Engineer: The target is the KIND domain of mouse FERM and PDZ domain-containing protein 2.

Target sequence: VTLASALQVRGEALSEEEIWSLLSLAAERLLEDLRNDSSDYVVCPWSLLLSAAGGLSFQDHVSHIEAAPFKAPELLQGSNEEGQPDASQMHVYSLGMTLYWSAGFRVPPNQPLQLQEPVHSLLLAMCEDQPRRRQPLQAVLEACRIHQEEVAVYPAPASLHISRLVGLVLGTISEVERRVVEE

Starting nanobody, numbered sequentially along the chain: QVQLVESGGGLVQPGGSLRLSCAASGRNIYLSAINWVRQPPGKGLEWVSGIRMLRGEAVYADSVEGRFTIIRDNDKKMVYLQMTSLKTEDTAVYYCAKDKGYRYSGPLDFDSEGQGTQVTVSS

Folding the sequences together gives this model.
Amino acid sequence: VTLASALQVRGEALSEEEIWSLLSLAAERLLEDLRNDSSDYVVCPWSLLLSAAGGLSFQDHVSHIEAAPFKAPELLQGSNEEGQPDASQMHVYSLGMTLYWSAGFRVPPNQPLQLQEPVHSLLLAMCEDQPRRRQPLQAVLEACRIHQEEVAVYPAPASLHISRLVGLVLGTISEVERRVVEE
Amino acid sequence: QVQLVESGGGLVQPGGSLRLSCAASGRNIYLSAINWVRQPPGKGLEWVSGIRMLRGEAVYADSVEGRFTIIRDNDKKMVYLQMTSLKTEDTAVYYCAKDKGYRYSGPLDFDSEGQGTQVTVSS
């Protein structure tokens, strides 16, 4: 299922722990895809795929109109420059915007987002317009590691939180539709 | 830096309709809510409606709910206020204004606003 579908079916914004879990899994997947030169996509709520096993991946066939708010600003300005904008930094922006979008699910504009520190500041640092001011991907991963150490002696793995989310979503959808939709 | 420009104001009879436009330029509007506020003659600012640009979640003041609709178009960086069933009490200068996004601290706490557009509802 897409992240967008999961939120729509569940009807609630992501919890802080779900945000940390998505952040950890997405940052790890981005590192892998960057290493394999297979990151030609825009991270957004419709490109981020979650599986019942707690896995995370990205797809590259998303409407350009819906993806526009998630594209890093330097993509629009620096696409013609030699030296090309840093793909890692562009993905950090898109991931930050995607999780910020998810935290705002059904939050009216006259109410604050319910994000605690340090995750709120981390997401804002990922959404910096200037790439050199933006949090690098490795720093995002380090922040996720520090959070895991602070939560519990035996913190639940990020994949378990995602598996629970997908399980609730698929339990709402009929089993026939589930078998047809799942890839 | 975000810049906001309002348009679409005018003179209309009670019961009439009017659509206001707010053009946004600059970056990072997607982390913000865009609001319509109004200033009736000789009175202070009154919040009318707001919409989160990234998600499209909207809210309305009780005095306009059911009559006004706020709409965003992220591709064009536009926000509209569709006003129907207009009353003489709706006469005001209408401003669009950008909140601080992640640091909401009140309904009139904005970091950017336009120059305003006059709406006059009169027989």

Analyst: Every structure and binding outcome discussed here is a computational prediction, and none is a measurement.

Engineer: What is the impact of Y102I on the nanobody's binding strength?

Analyst: Predicted binding strength decreases, so the starting design remains the parent. The binder's Y102 rests against target L124. Isoleucine reaches target Y100 and H120 as well, but binder V59 and Y104 lose contact with N110 and Q111, respectively, in a target loop. The flat aromatic ring may suit this spot better than a branched side chain.

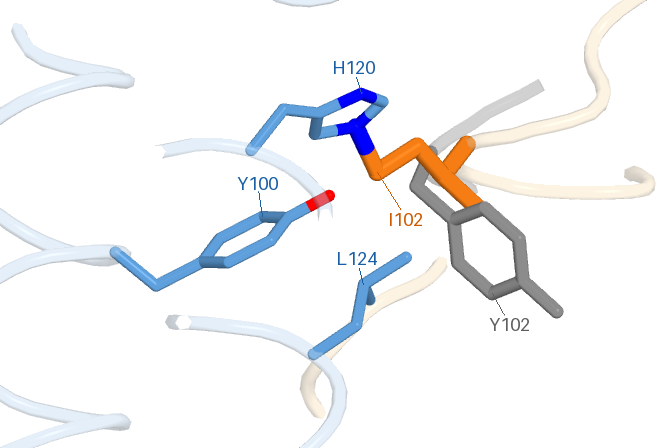
Y102I near target Y100, H120 and L124, with the old side chain gray, the new one orange and target residues blue. Each close-up shows one of several predicted models, with close polar atoms joined by dashes; the discussion ignores those that don't recur across predictions.

Engineer: How would G50F change the interaction with the target?

Analyst: It is expected to weaken it greatly. The binder's G50 only grazes target P109, and with phenylalanine no reliable bound arrangement emerges. Glycine has no side chain, so there may simply be no room for a ring.

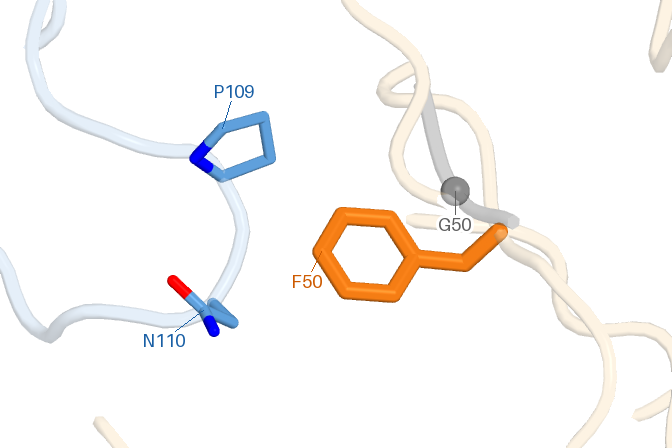
G50F beside target P109 and N110.

Engineer: Give a verdict on R27Q/E57W: tighter, looser, or the same?

Analyst: Far looser, by prediction. In the parent, R27 forms a salt bridge with target D129, and E57 hydrogen-bonds to the backbone of target R106. The variant removes both charges, adds a bulky ring and cannot be placed on the target with confidence. Either substitution could be responsible.

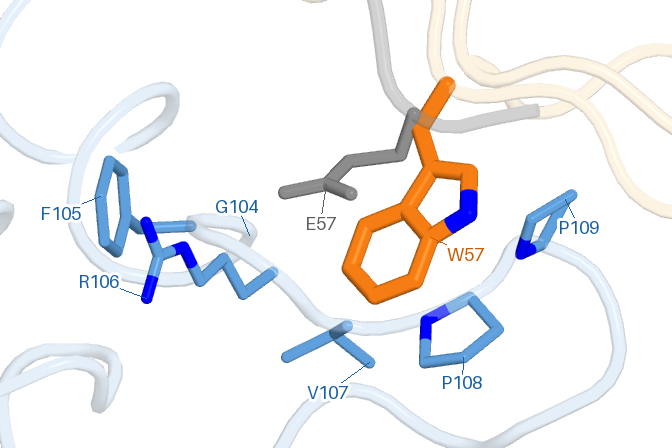
E57W alongside target residues G104 through P109.

Engineer: Is the binder improved by E57L?

Analyst: It appears not; predicted binding worsens sharply, and the complex is uncertain. Leucine's side chain cannot make the glutamate's hydrogen bond to target R106. That loss may matter in this parent, or a sizeable hydrophobic group may sit poorly beside the polar backbone.

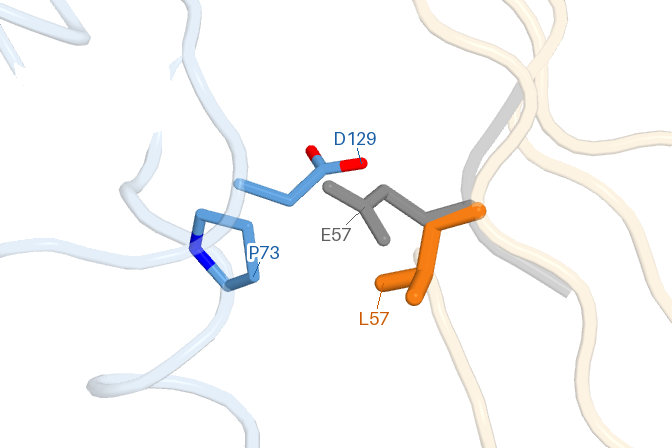
E57L with target P73 and D129, the old binder laid onto the new pose.

Engineer: Quick check on R55D/R103Y: gain, loss, or wash?

Analyst: A predicted gain, and this variant becomes the parent. Binder R55 lies against target W101, G104 and F105, whereas the shorter aspartate only brushes W101 and G104. Binder R103 has no steady partner, but tyrosine settles against target P112. Aromatic rings often pack well on proline, though neither substitution is tested alone. Elsewhere, binder R52 trades backbone hydrogen bonds at target P108 and Q111 for a bond at G104, binder Y102 reaches target L113, and binder E57 lets go of target R106.

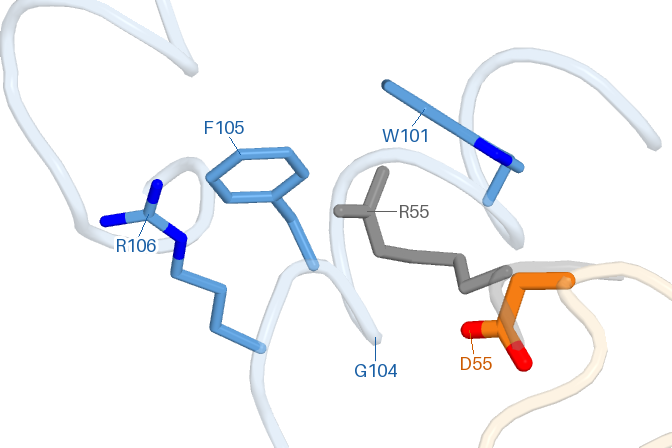
R55D with target W101, G104, F105 and R106.

Engineer: What does N28G/Y104V do to binding strength?

Analyst: Computed binding strength increases, and both substitutions carry forward. Binder position 28 keeps its backbone hydrogen bond to target D129, so that bond needs no asparagine side chain. Binder Y104 hardly meets target N110 in this parent, while valine makes a backbone-to-backbone hydrogen bond with target P109. A smaller residue may let the main chains approach, but the credit cannot be divided between the substitutions.

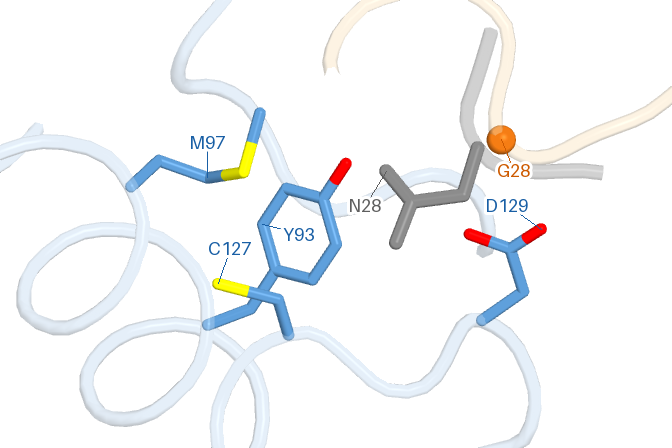
N28G with target Y93, M97, C127 and D129.

Engineer: How would Y103I/V104T change the interaction?

Analyst: It would weaken it, according to the prediction. Binder Y103 lies along target Q111 and P112, while isoleucine scarcely reaches P112. Threonine at binder 104 touches P112 but lacks valine's backbone bond to target P109, and binder G28 loses its bond to target D129. A poorer fit along the proline-rich loop is a plausible cause.

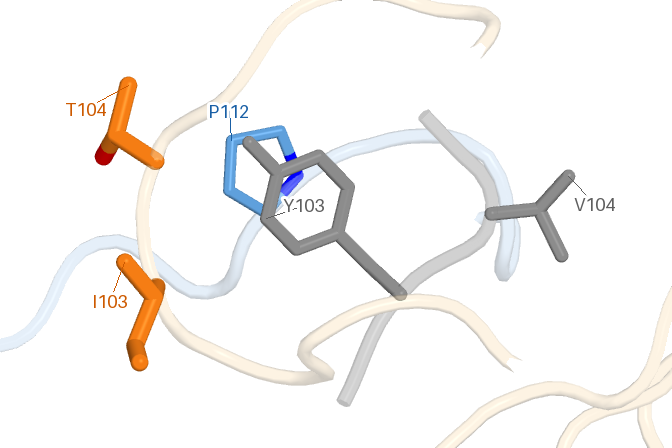
Y103I/V104T near target P112, the old binder laid onto the new pose.

Engineer: Your verdict on E57G: tighter, looser, or the same?

Analyst: About the same in the model, so the parent keeps E57. That glutamate now leans on target P109, which glycine only skims. Its side chain seems dispensable here, perhaps because the bond to target R106 is already gone. That does not show that leucine would now be tolerated.

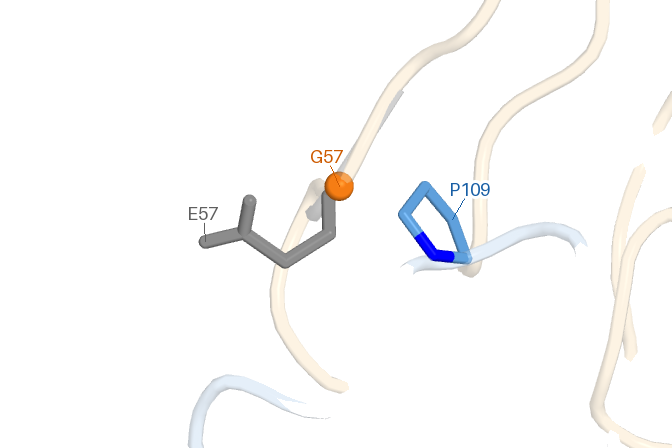
E57G beside target P109.

Engineer: Is the binder improved by P107T?

Analyst: It appears so in the prediction, and this is the new parent. Neither proline nor threonine at binder 107 holds a steady contact with the target, although binder D75 gains a hydrogen bond to target H64. Replacing proline could relax the binder's loop, but the contacts offer no direct explanation.

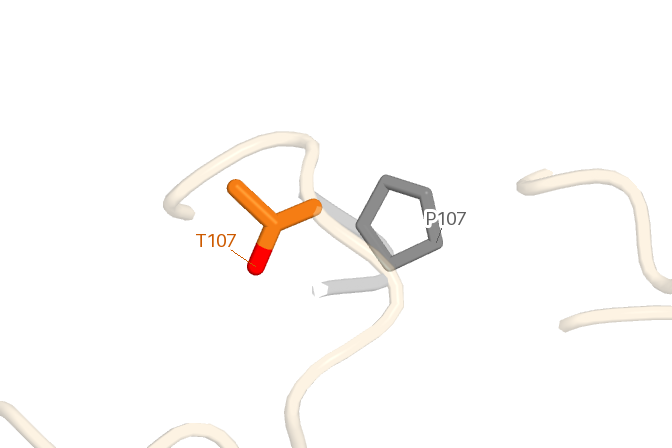
P107T, with no target residue close enough to be drawn.

Engineer: And Y103K: gain, loss, or wash?

Analyst: A predicted wash, so Y103 stays. The tyrosine spans target N110, Q111 and P112, and lysine still covers Q111 and P112, probably using the hydrocarbon stretch of its side chain. Binder R27 also picks up a salt bridge with target E81 while binder L54 loses target M97, with no net benefit.

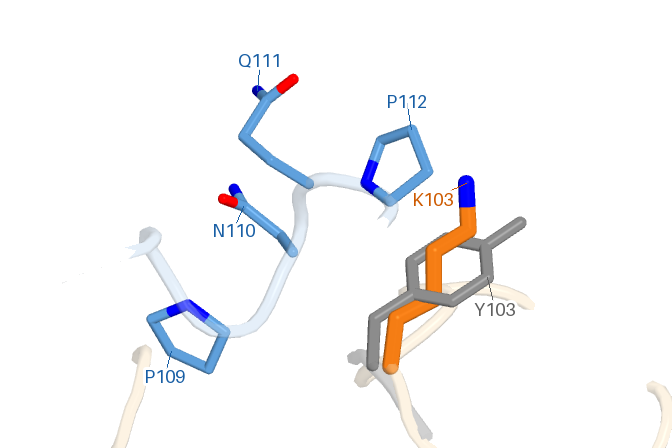
Y103K with target P109, N110, Q111 and P112.

Engineer: Identify the impact of D55V/Y103L on binding strength.

Analyst: Modelled binding strength is essentially unaffected, and the parent stands. Valine at binder 55 keeps the contact with target W101 and adds G104, while leucine at 103 holds target Q111 and P112 but not N110. Binder R52 shifts its backbone bonds from target G104 and V107 to P109 and Q111. Unless the substitutions offset each other, neither the charge at 55 nor the ring at 103 is essential.

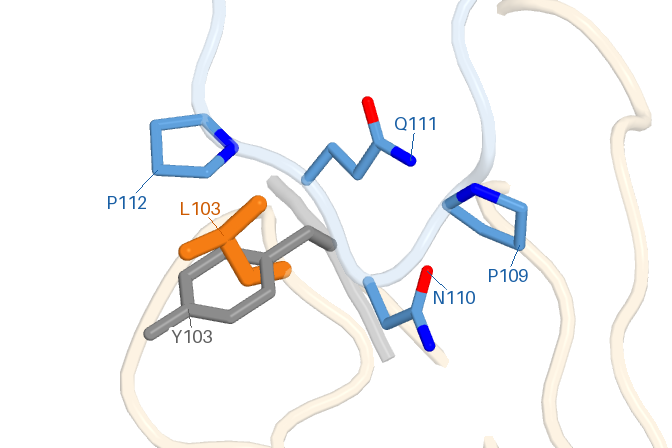
Y103L with target residues P109 through P112.

Engineer: How would G28K/L31F alter the interaction?

Analyst: It is predicted to weaken it. Lysine at binder 28 gains a salt bridge with target E128 but loses the backbone bond to D129. Phenylalanine at 31 keeps leucine's contacts with target M97, Y100 and C127 and adds L124. However, binder R27, Y30 and L54 come away from target D129, P69 and F70, respectively. The added bulk may displace neighbouring contacts, though which substitution does so is unclear.

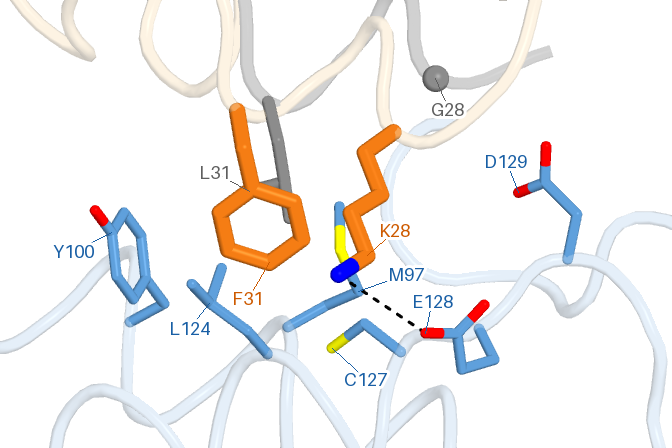
G28K/L31F with target M97, Y100, L124, C127, E128 and D129.

Engineer: Is binding tighter, looser, or the same with Y30F/V104I?

Analyst: Much the same, as computed, so neither is kept. Binder Y30 sits against target P69, whereas phenylalanine, lacking the hydroxyl, makes only glancing contact with P69, Y93 and M97. Isoleucine at binder 104 preserves the backbone bond to target P109 and also packs against that proline. Both are conservative changes, which may be why little shifts overall.

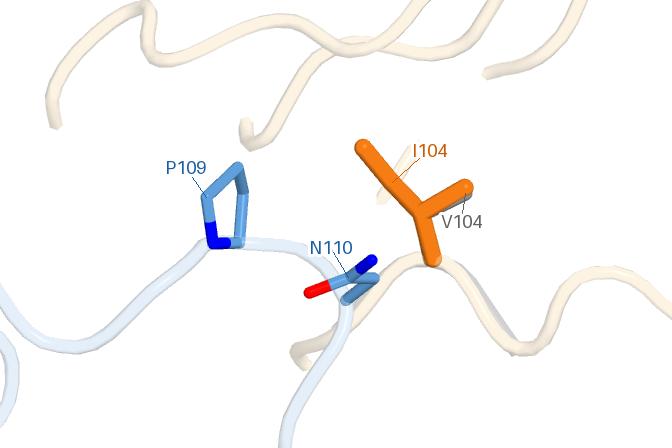
V104I beside target P109 and N110.

Engineer: Does Y30I/R52Q improve the binder?

Analyst: It appears not; predicted binding is far worse, with no dependable pose. In the parent, Y30 meets target P69, while R52 lies on target P109 and hydrogen-bonds to the backbone of G104, V107 and P108. Glutamine lacks arginine's reach and its broad array of hydrogen-bond donors. That is a likely cause, but Y30I may contribute.

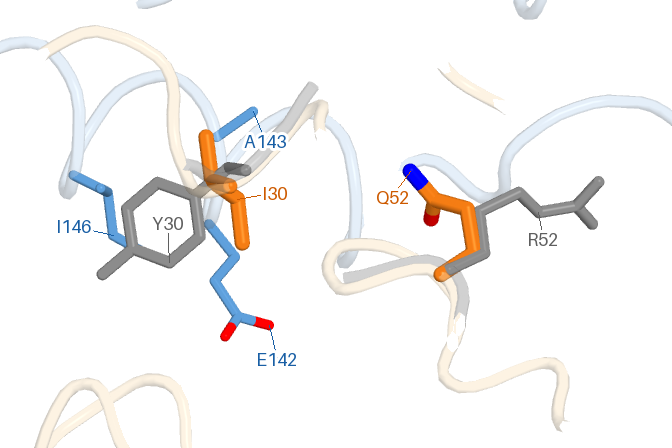
Y30I/R52Q with target E142, A143 and I146, the old binder laid onto the new pose.

Engineer: Quick check on G101E: gain, loss, or wash?

Analyst: A slight predicted gain, and it joins the parent. Binder position 101 has no lasting target contact as either glycine or glutamate. Binder L54 does gain contact with target Y100, but so it does in some variants that fare worse, so the contacts leave this result unexplained.

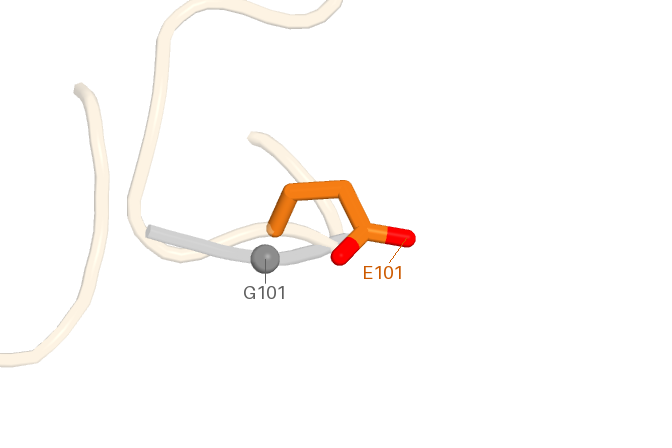
G101E, with no target residue near enough to be drawn.

Engineer: What is the impact of V104T on its own?

Analyst: Predicted binding strength decreases, so valine stays. Threonine keeps the backbone bond to target P109 but loses valine's packing against N110, and binder R52 loses its bond to target P108. The two side chains are similar in shape, with a hydroxyl replacing a methyl, which suggests that this spot prefers a nonpolar group.

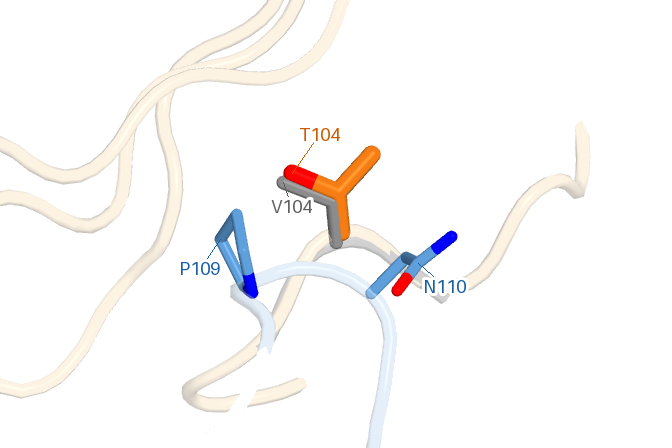
V104T beside target P109 and N110.

Engineer: How would V104I alone change the interaction?

Analyst: It likely wouldn't change it, going by the prediction, and the parent is retained. Isoleucine keeps the backbone bond to target P109 and the contact with N110, and adds packing on P109. Binder R52 loses its bond to target P108 here too, so that loss alone probably does not explain the threonine result.

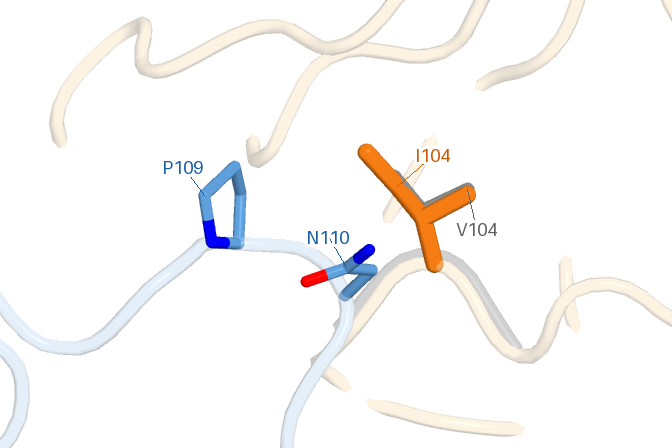
V104I with target P109 and N110.

Engineer: Give a verdict on R52Y/L54D: tighter, looser, or the same?

Analyst: Much looser in the prediction, with no trustworthy placement on the target. Tyrosine is unlikely to reproduce binder R52's bonds to the backbone of target G104, V107 and P108. Binder L54 nestles among target F70, M97, Y100 and W101, where burying a charged aspartate should be costly. Either change could account for the result.

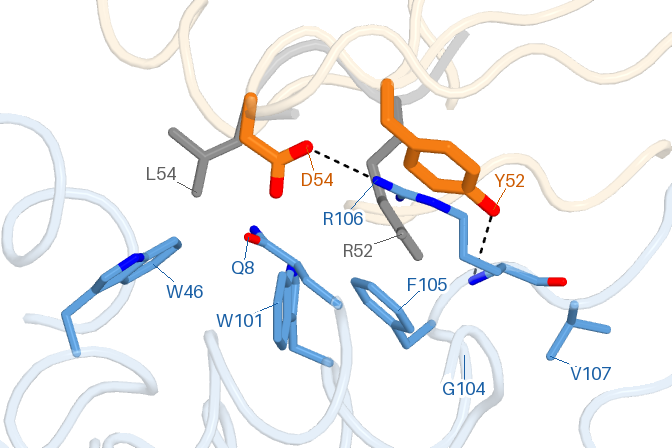
R52Y/L54D with target Q8, W46, W101 and G104 through V107, the old binder laid onto the new pose.

Engineer: Which design is best overall?

Analyst: The one carrying N28G/R55D/G101E/R103Y/Y104V/P107T. It is predicted to bind far better than the start, and its interface is modelled with confidence.

Its sequence: QVQLVESGGGLVQPGGSLRLSCAASGRGIYLSAINWVRQPPGKGLEWVSGIRMLDGEAVYADSVEGRFTIIRDNDKKMVYLQMTSLKTEDTAVYYCAKDKEYYVSGTLDFDSEGQGTQVTVSS

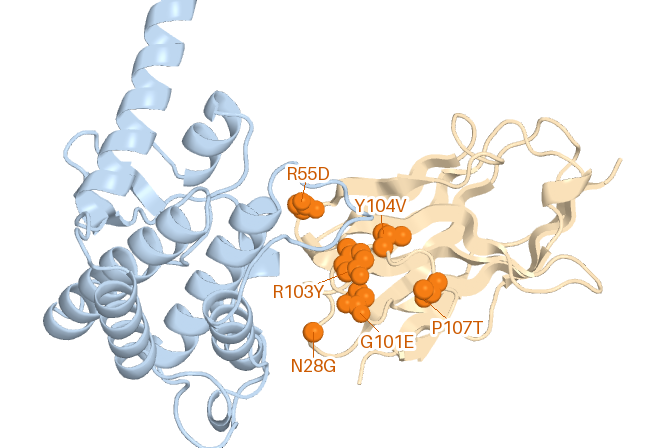
The whole final complex, with the target pale blue, the binder pale orange and side chains that differ from the start as orange spheres.

Engineer: What does this target want from a binder?

Analyst: On the target's helices, the predictions favor hydrophobic side chains. Binder L54 meets target F70, M97, Y100 and W101, and binder L31 meets M97, Y100 and C127. Binder Y30 rests on target P69, and Y102 on target Y100 and L113.

Along the target's proline-rich loop, they favor backbone hydrogen bonds and close packing. That means arginine at binder 52, a compact nonpolar valine or isoleucine at 104, and a residue at 103 that reaches target Q111 and P112, as tyrosine, lysine and leucine do. Binder R27 and G28 engage target D129. Binder 55 looks more permissive, while T107 and, slightly, E101 are favored without steady contacts of their own.

The predictions argue against phenylalanine at binder 50, isoleucine at 102, threonine at 104 and, at least in the starting design, leucine at 57. On the evidence of paired substitutions only, they also disfavor replacing R52, putting a charge at 54, and enlarging 28 and 31 together.